# A minibinder for the helix and strand face of a RelE/ParE toxin

A phenylalanine ring, set between a β-strand and a patch of helical leucines, is the landmark of this site on a type II toxin-antitoxin RelE/ParE family toxin from Thermoproteota. The binder is a 90-residue miniprotein. All structures and binding effects here are computed predictions, and none comes from experiment.

Target sequence: MNTFNIKVKRRAFRALERLPRDYRLRVLEVLDELSINPIPFREYDLKKLKGYEDTFRIRIGDIRIVYTIDWDARNITVHYVGHRERAY

Starting binder: MDTNFKILKAAFLYFILRLKNGKKDPKDELKEVLKGYKKISKEEKEKSAEILKRYLKELKKYKNYKISEEVKKILEEIEKLFKEVIKEEQ

A model of the two together, with the target as the first chain:
Amino acid sequence: MNTFNIKVKRRAFRALERLPRDYRLRVLEVLDELSINPIPFREYDLKKLKGYEDTFRIRIGDIRIVYTIDWDARNITVHYVGHRERAY
Amino acid sequence: MDTNFKILKAAFLYFILRLKNGKKDPKDELKEVLKGYKKISKEEKEKSAEILKRYLKELKKYKNYKISEEVKKILEEIEKLFKEVIKEEQ
Repeated sequence: MNTFNIKVKRRAFRALERLPRDYRLRVLEVLDELSINPIPFREYDLKKLKGYEDTFRIRIGDIRIVYTIDWDARNITVHYVGHRERAY
Repeated sequence: MDTNFKILKAAFLYFILRLKNGKKDPKDELKEVLKGYKKISKEEKEKSAEILKRYLKELKKYKNYKISEEVKKILEEIEKLFKEVIKEEQ
């Protein structure tokens, strides 16, 4: 079974590095799940973002993960990791 | 059991992400991978041989990265441990 490649944009990666270890592990666990199941609506609080192509938000407590799926390339690009005060 | 494997997978992904983002010596991340792997039961390791094969392939992509001798030693240990399980699966 083919998996998706996880790409994390630099700003999102810096935010991930700044998270407390327990939160960082939770986010990483979600990202790993995305490589196998890119729309894990049964496992997580997931919402499709209207106005954006193939873009989703997952909520983990106060942390939001915003990502876009490229189905053809089998890439997932993580745009945002952080609290809800940002654009997403 | 599943919890230890989830931690291993997270640590491995973080190691890869650190390398991709220009962190040239992510030894602490590799130490976490190694520690996590040693806590996983032999039965769970054997069930996960396909995941370990993927990790070995992924590690090969980064052989050309500039990394310290300490990191190379940890990588070699991890590769040896993963190969032991994969060989037992035949």

The binder presents its first helix to the target's Phe13 and Leu28, with charged target residues such as Glu17 and Asp32 around them. Each step makes one or more swaps in the binder and is compared with the baseline, the best design up to that point.

## The rim of the site

Step 1 is K9H/R18Y/N21F. Binder Lys9 and Arg18 form salt bridges with target Asp32 and Glu17, respectively, and both Arg18 and Asn21 rest on target Phe13. The variant is a poorer predicted binder. His9 hydrogen-bonds to Asp32 and Phe21 lies against target Arg10 and Phe13, but Tyr18 hardly reaches the target. The added aromatic contact probably fails to repay the lost charge pairing.

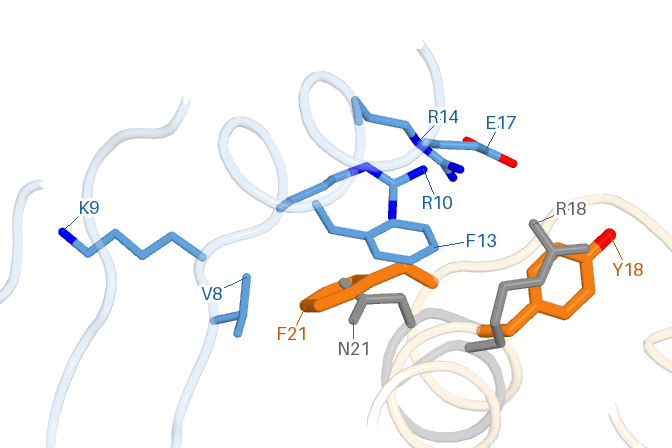
N21F and R18Y near target Arg10, Phe13 and Glu17, with old side chains in gray, new ones in orange and target residues in blue. Here and below, any dashes link polar atoms that lie close in one sampled model; some don't hold up in repeat predictions, and the text doesn't count them.

Step 2, K9H/K20N/N21I, again replaces the binder's partners for Asp32 and Phe13, along with Lys20, which grazes target Asn5 and Ile6. Predicted affinity decreases sharply. No reliable bound arrangement emerges, so the loss cannot be traced to a particular contact.

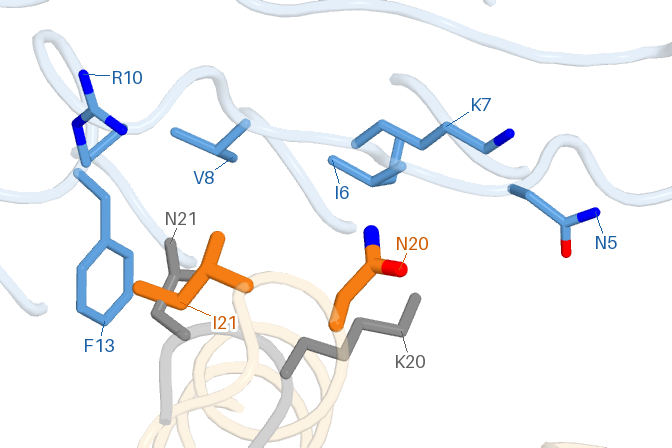
N21I and K20N beside target Asn5, Ile6, Val8 and Phe13.

## The middle of binder helix 1

Step 3 makes Y14E/L17V/K23W. Binder Tyr14 nestles among target Phe13, Leu16, Arg24 and Leu28, Leu17 meets Val8 and Phe13, and Lys23 pairs with Glu17. The combination is predicted to be severely damaging, and the binder's placement becomes uncertain. A carboxylate is probably a poor substitute for a ring in such oily surroundings.

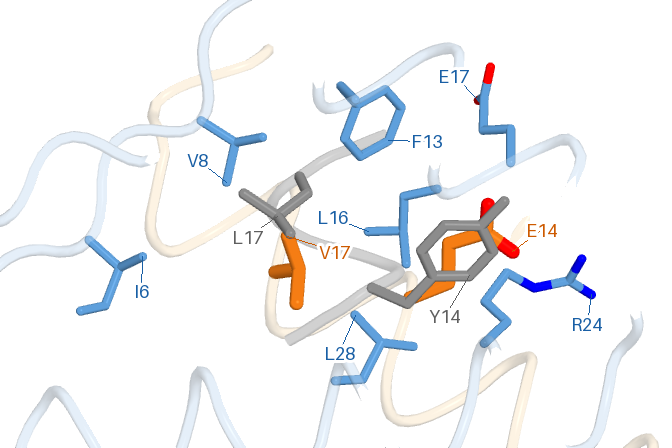
Y14E and L17V with target Val8, Phe13, Leu16, Arg24 and Leu28.

In step 4, Y14K/L17H/E32Q changes the same central pair and neutralizes binder Glu32, the salt-bridge partner of target Arg21. This is a far poorer predicted binder, with no dependable docking. Positive charge at position 14 offers no rescue in this company, perhaps because both central replacements bring polar groups to a nonpolar surface.

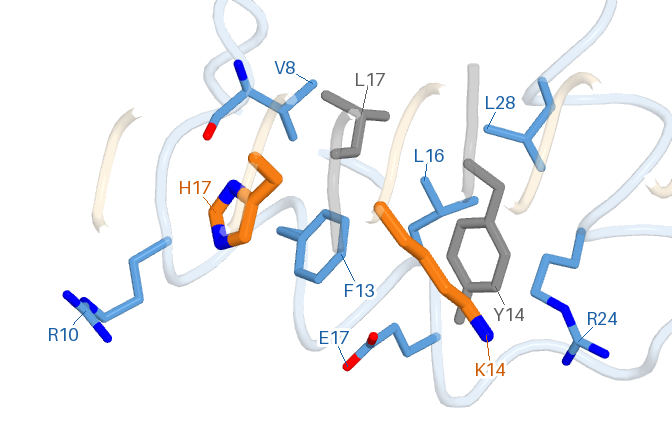
Y14K and L17H facing target Val8, Phe13, Arg24 and Leu28.

Step 5, K6R/Y14N/N21S, alters binder Lys6, which leans on target Glu29, and two residues touching target Phe13, Tyr14 and Asn21. The modelled interface deteriorates greatly and has no well-defined geometry. Asparagine would cover much less of the patch than tyrosine, a plausible cause that this triple swap cannot isolate.

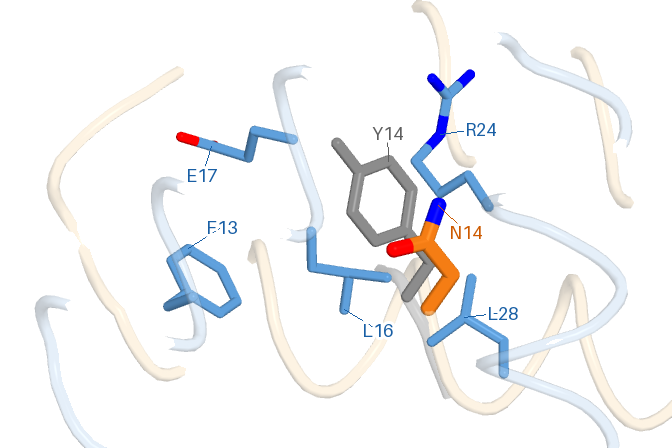
Y14N amid target Phe13, Leu16, Arg24 and Leu28.

Step 6 tries A10L/Y14D/L17V. Besides the central Tyr14 and Leu17, it replaces binder Ala10, which skims target Leu25, Leu28 and Glu29. The set is predicted to be strongly deleterious, leaving the binding mode unresolved. Extra bulk at position 10 seemingly cannot offset shorter side chains against Phe13.

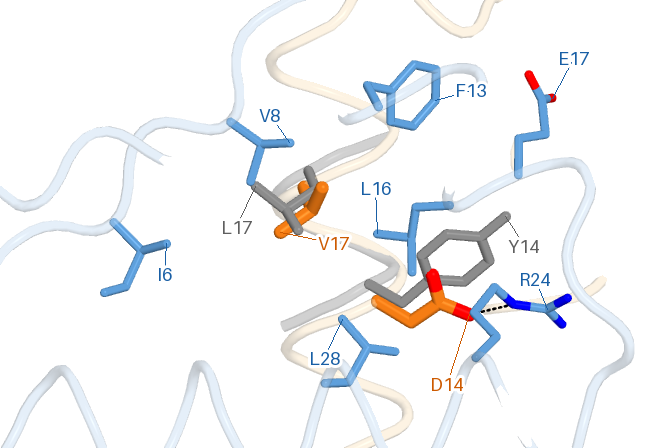
Y14D and L17V near target Val8, Phe13, Leu16 and Leu28.

## From the target strand to Asp32

Step 7 is the single swap N21T, at the binder asparagine resting on target Phe13. Predicted affinity increases, and Thr21 joins the baseline. The threonine only brushes target Val8, Arg10 and Phe13, so its own contacts do not explain the gain. Nearby, binder Lys20 now hydrogen-bonds to target Asn5 and the backbone of Ile6, which may reflect better seating against the strand.

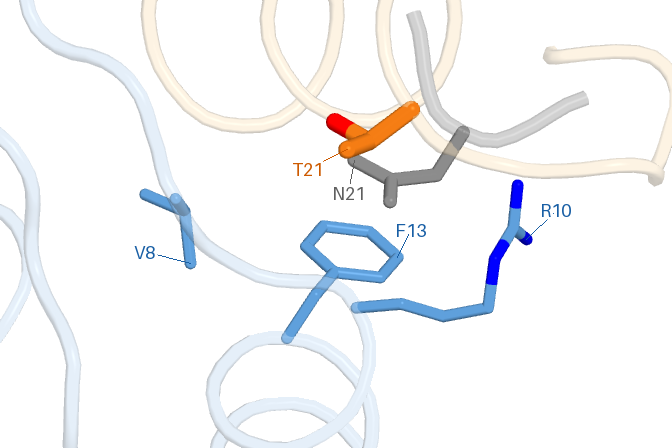
N21T next to target Val8, Arg10 and Phe13.

Step 8, L13F/Y14I/L17Q, changes the central pair together with binder Leu13, which lies against target Leu28, Leu31 and Asp32. The result is a much poorer predicted binder that cannot be placed with confidence. Isoleucine keeps position 14 hydrophobic but lacks a broad ring, while phenylalanine at 13 may crowd the target and glutamine at 17 adds polarity.

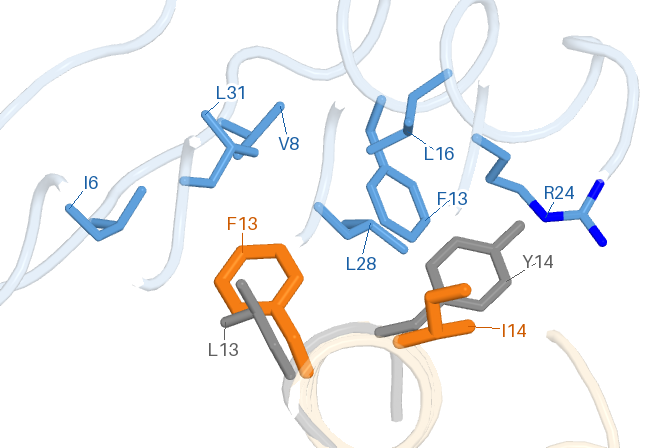
L13F and Y14I with target Phe13, Leu16, Leu28 and Leu31.

Step 9 introduces L17A/K20E/E32S. Binder Leu17 covers target Val8 and Phe13, Lys20 bonds to the strand, and Glu32 is now only marginally in touch with target Arg21. Predicted affinity decreases steeply, and no trustworthy complex forms in the model. Alanine would leave a gap, and glutamate cannot donate the hydrogen bonds that lysine does.

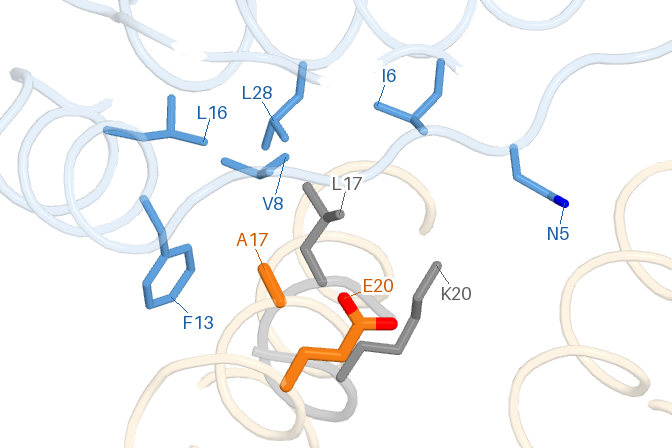
L17A and K20E beside target Asn5, Ile6, Val8 and Phe13.

In step 10, K9Y/A10I/E32D replaces the binder lysine paired with target Asp32, the alanine close to Leu25 and Leu28, and the glutamate near Arg21. The swaps are predicted to be highly damaging, with the docking left uncertain. Tyr14 and Leu17 are untouched, so they alone are not enough. Crowding at position 10 and the missing positive charge are both plausible causes.

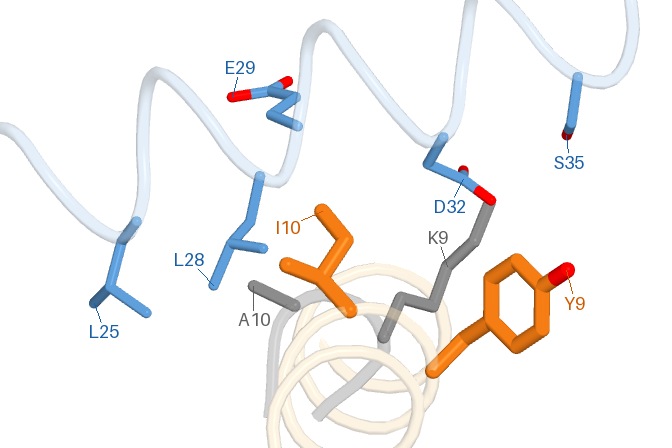
A10I and K9Y near target Leu25, Leu28, Glu29 and Asp32.

Step 11 is K6A/L13I/L17V. Binder Lys6 forms a salt bridge with target Glu29 in this baseline, while Leu13 and Leu17 cover the Leu28 and Phe13 regions. The modelled interface deteriorates badly, and no firm placement is found. Although the leucine swaps look conservative, β-branching moves bulk toward the backbone and may spoil the fit. The lost salt bridge could also contribute.

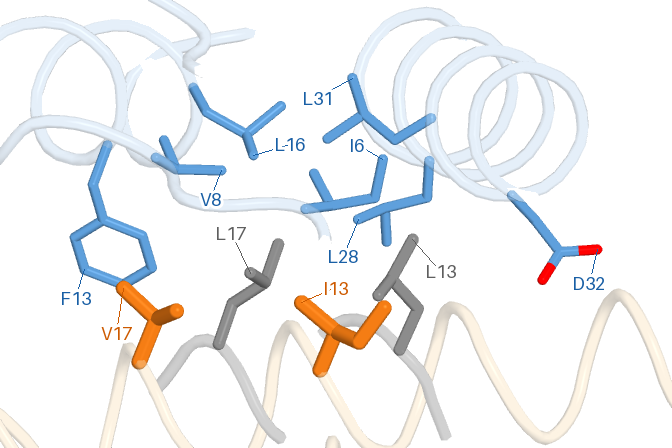
L17V and L13I facing target Val8, Phe13, Leu28 and Leu31.

Step 12, A10I/L17F/K20V, enlarges the binder residues near target Leu25 and Val8 and removes the lysine bonded to Asn5 and Ile6. It is predicted to be very deleterious and yields no credible bound structure. More hydrophobic surface does not help here, possibly because the larger groups do not fit and valine's side chain cannot hydrogen-bond to the strand.

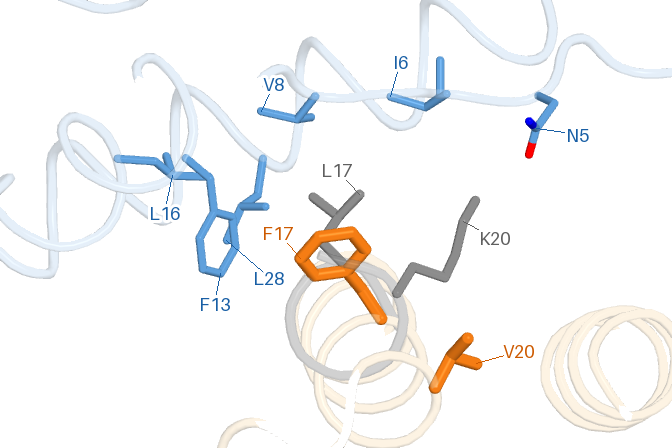
L17F and K20V, laid onto the earlier design's pose, with target Asn5, Ile6, Val8 and Phe13.

Step 13 makes A10S/T21D/K23H. Binder Ala10 and Thr21 touch the target only lightly, and Lys23 now lies along target Arg10. Predicted affinity decreases. Ser10 hydrogen-bonds to the backbone of target Leu25 and contacts Leu28, Asp21 sits on Phe13, and His23 is barely within reach of Phe13 and Glu17. Placing a carboxylate against the aromatic ring may cost more than the new bond returns.

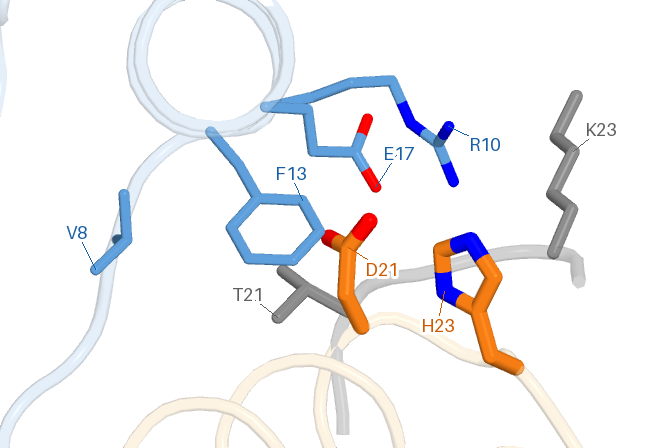
T21D and K23H around target Arg10, Phe13 and Glu17.

Step 14, A10S/L13M/Y14F, changes the binder's Ala10, Leu13 and Tyr14, all neighbours of target Leu28. The variant is a far poorer predicted binder. Ser10 again bonds to the Leu25 backbone, Met13 keeps Leu28 and Asp32 but loses Leu31, and Phe14 retains the tyrosine's partners and adds Glu17. These contacts do not account for so large a drop. The tyrosine hydroxyl may matter, but it is not tested alone.

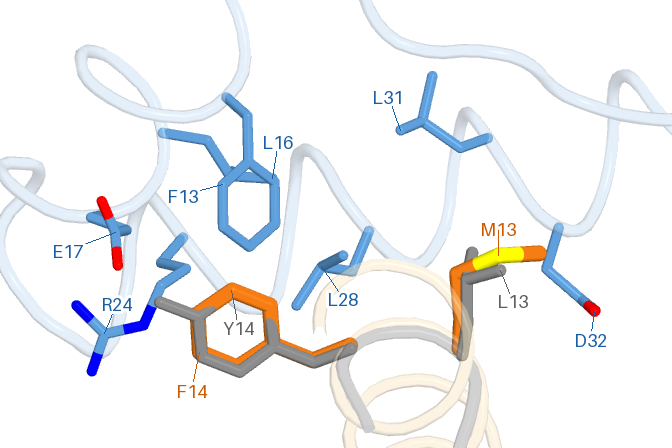
Y14F and L13M among target Phe13, Leu16, Arg24, Leu28 and Leu31.

## The flanks of helix 1 and the helix 3 contact

Step 15 is L13V/R18K/T21Q. Binder Leu13 contacts target Leu28, Leu31 and Asp32, Arg18 lies on Phe13 and pairs with Glu17, and Thr21 grazes Val8, Arg10 and Phe13. The modelled interface improves, and all three swaps enter the baseline. Gln21 hydrogen-bonds to the backbone of target Val8 while resting on Phe13. Val13 gives up Leu31, and Lys18 keeps only Phe13.

Elsewhere, binder Ala10 settles against target Leu25, Lys23 pairs with Glu17, and Arg54 of helix 3 takes over the Asp32 salt bridge from Lys9, while Tyr14 loses Leu16. The new backbone bond and a small shift in seating are likely contributors, though no swap can be credited separately.

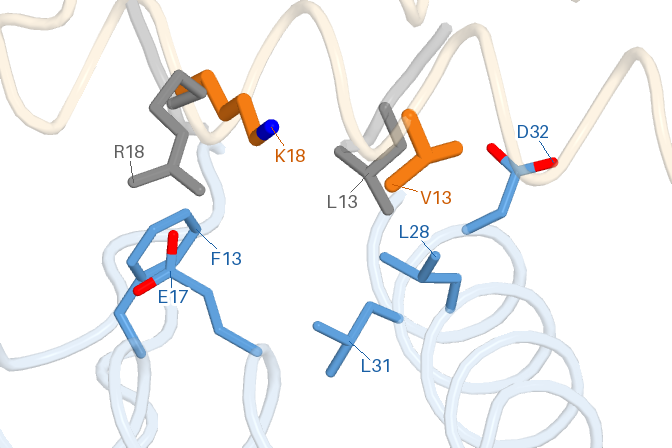
L13V and R18K with target Phe13, Glu17, Leu28, Leu31 and Asp32.

Step 16, A10K/K18R/K20V, replaces the binder alanine against target Leu25 and Leu28, the lysine on Phe13 and the lysine bonded to the strand. It is predicted to be severely damaging, with no settled binding mode. Arg18 was present in earlier baselines, so suspicion falls mainly on a long, charged residue at position 10 and on the loss of Lys20.

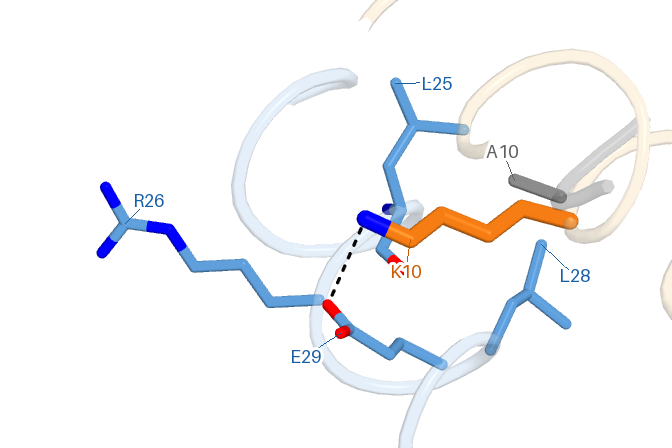
A10K near target Leu25, Arg26, Leu28 and Glu29.

Step 17 makes D2S/V13T/K23E. Binder Asp2 has no stable target contact, Val13 touches target Leu28 and Asp32, and Lys23 pairs with Glu17. The set is predicted to be beneficial and becomes the baseline. Ser2 stays clear of the target, Thr13 keeps Leu28, and binder Lys9 regains its salt bridge with Asp32. That bridge may help, but Glu23 now puts like charge near Glu17, so the contacts explain the gain only partly.

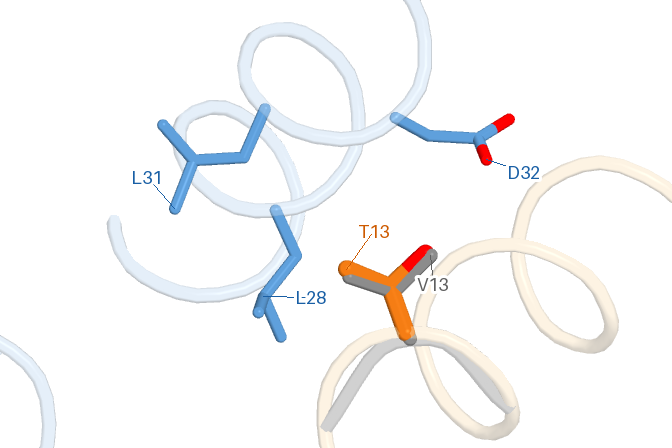
V13T beside target Leu28, Leu31 and Asp32.

In step 18, K6L/Q21G/R54H removes the binder's slight Lys6 contact with target Glu29, the glutamine bonded to Val8, and the arginine that pairs with Asp32 and lies across Thr3 and Ile36. Predicted affinity decreases greatly, and the model cannot place the binder reliably. Glycine has no side chain to reach the strand, and histidine is shorter than arginine and mostly neutral, so both ends of the interface probably loosen.

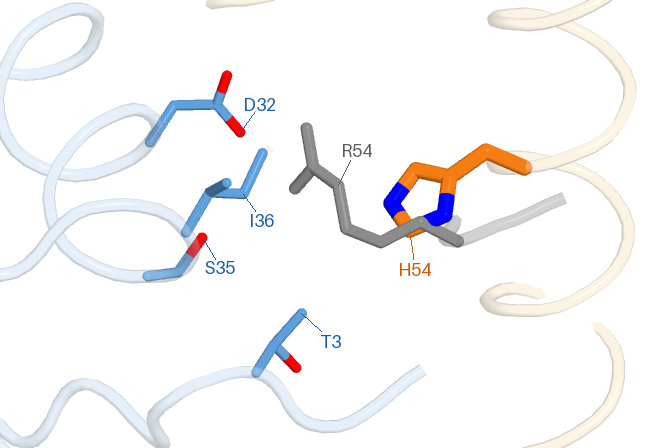
R54H with target Thr3, Asp32, Ser35 and Ile36.

Step 19 is K9N/Q21E/Y55H. Binder Lys9 and Tyr55 engage target Asp32 through a salt bridge and a hydrogen bond, respectively, and Gln21 bonds to the Val8 backbone. The modelled interface deteriorates markedly. Asn9 and His55 scarcely reach Asp32, and Glu21, still on Phe13, trades the backbone bond for a salt bridge with target Arg10. Binder Lys6 gains contact with Glu29, but Ala10 loses Leu25 and Thr13 loses Leu28. The new charge pair apparently cannot make up for weaker anchoring on both sides.

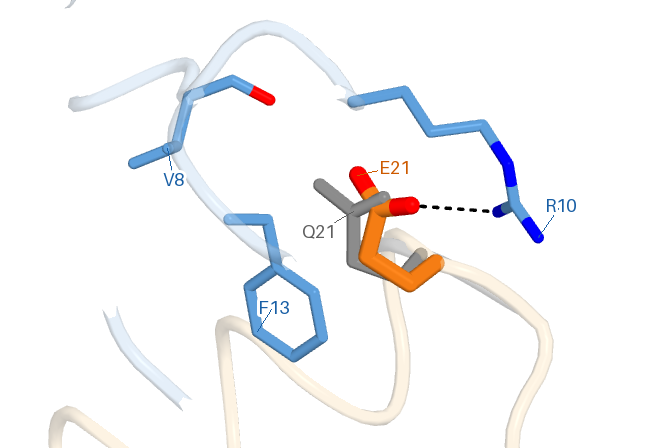
Q21E next to target Val8, Arg10 and Phe13.

## The resulting design

The best design is the baseline from step 17, which differs from the start by D2S/L13T/R18K/N21Q/K23E. It is a far better predicted binder than the starting sequence, and its interface is modelled with confidence.

Final binder: MSTNFKILKAAFTYFILKLKQGEKDPKDELKEVLKGYKKISKEEKEKSAEILKRYLKELKKYKNYKISEEVKKILEEIEKLFKEVIKEEQ

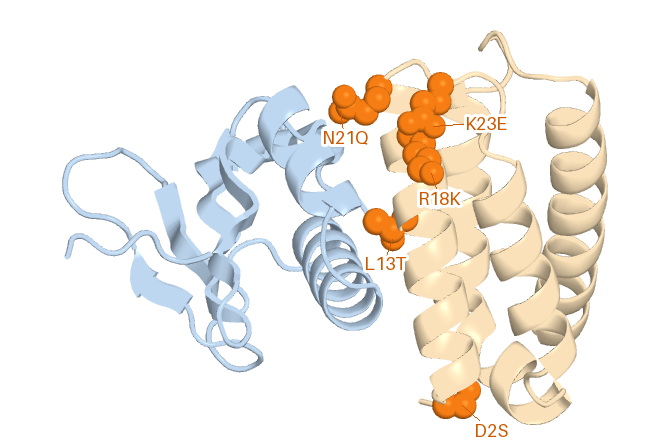
The whole final complex, with the target in pale blue, the binder in pale orange and side chains that differ from the start as orange spheres.

## What the target wants

The predictions favor a nonpolar centre, with binder Tyr14 over target Phe13, Arg24 and Leu28, and binder Leu17 over Val8 and Phe13. Every variant that replaces either is a much poorer predicted binder, although each carries other swaps too. Facing the target's leucines, compact residues do best: alanine at binder position 10 and valine or threonine at 13.

At the target strand, the models favor hydrogen-bond donors, with binder Lys20 reaching Asn5 and Ile6 and Gln21 reaching the Val8 backbone. At the other end, target Asp32 is best served by the positive charges of binder Lys9 and Arg54 and the hydroxyl of Tyr55. Salt bridges to target Glu17 appear dispensable, since the best design has lysine at 18 touching only Phe13 and glutamate at 23.

The changes to avoid, on these predictions, are bulk at binder position 10, polar or charged replacements at 14 and 17, acids at 20 and 21, and removal of several Asp32 partners at once.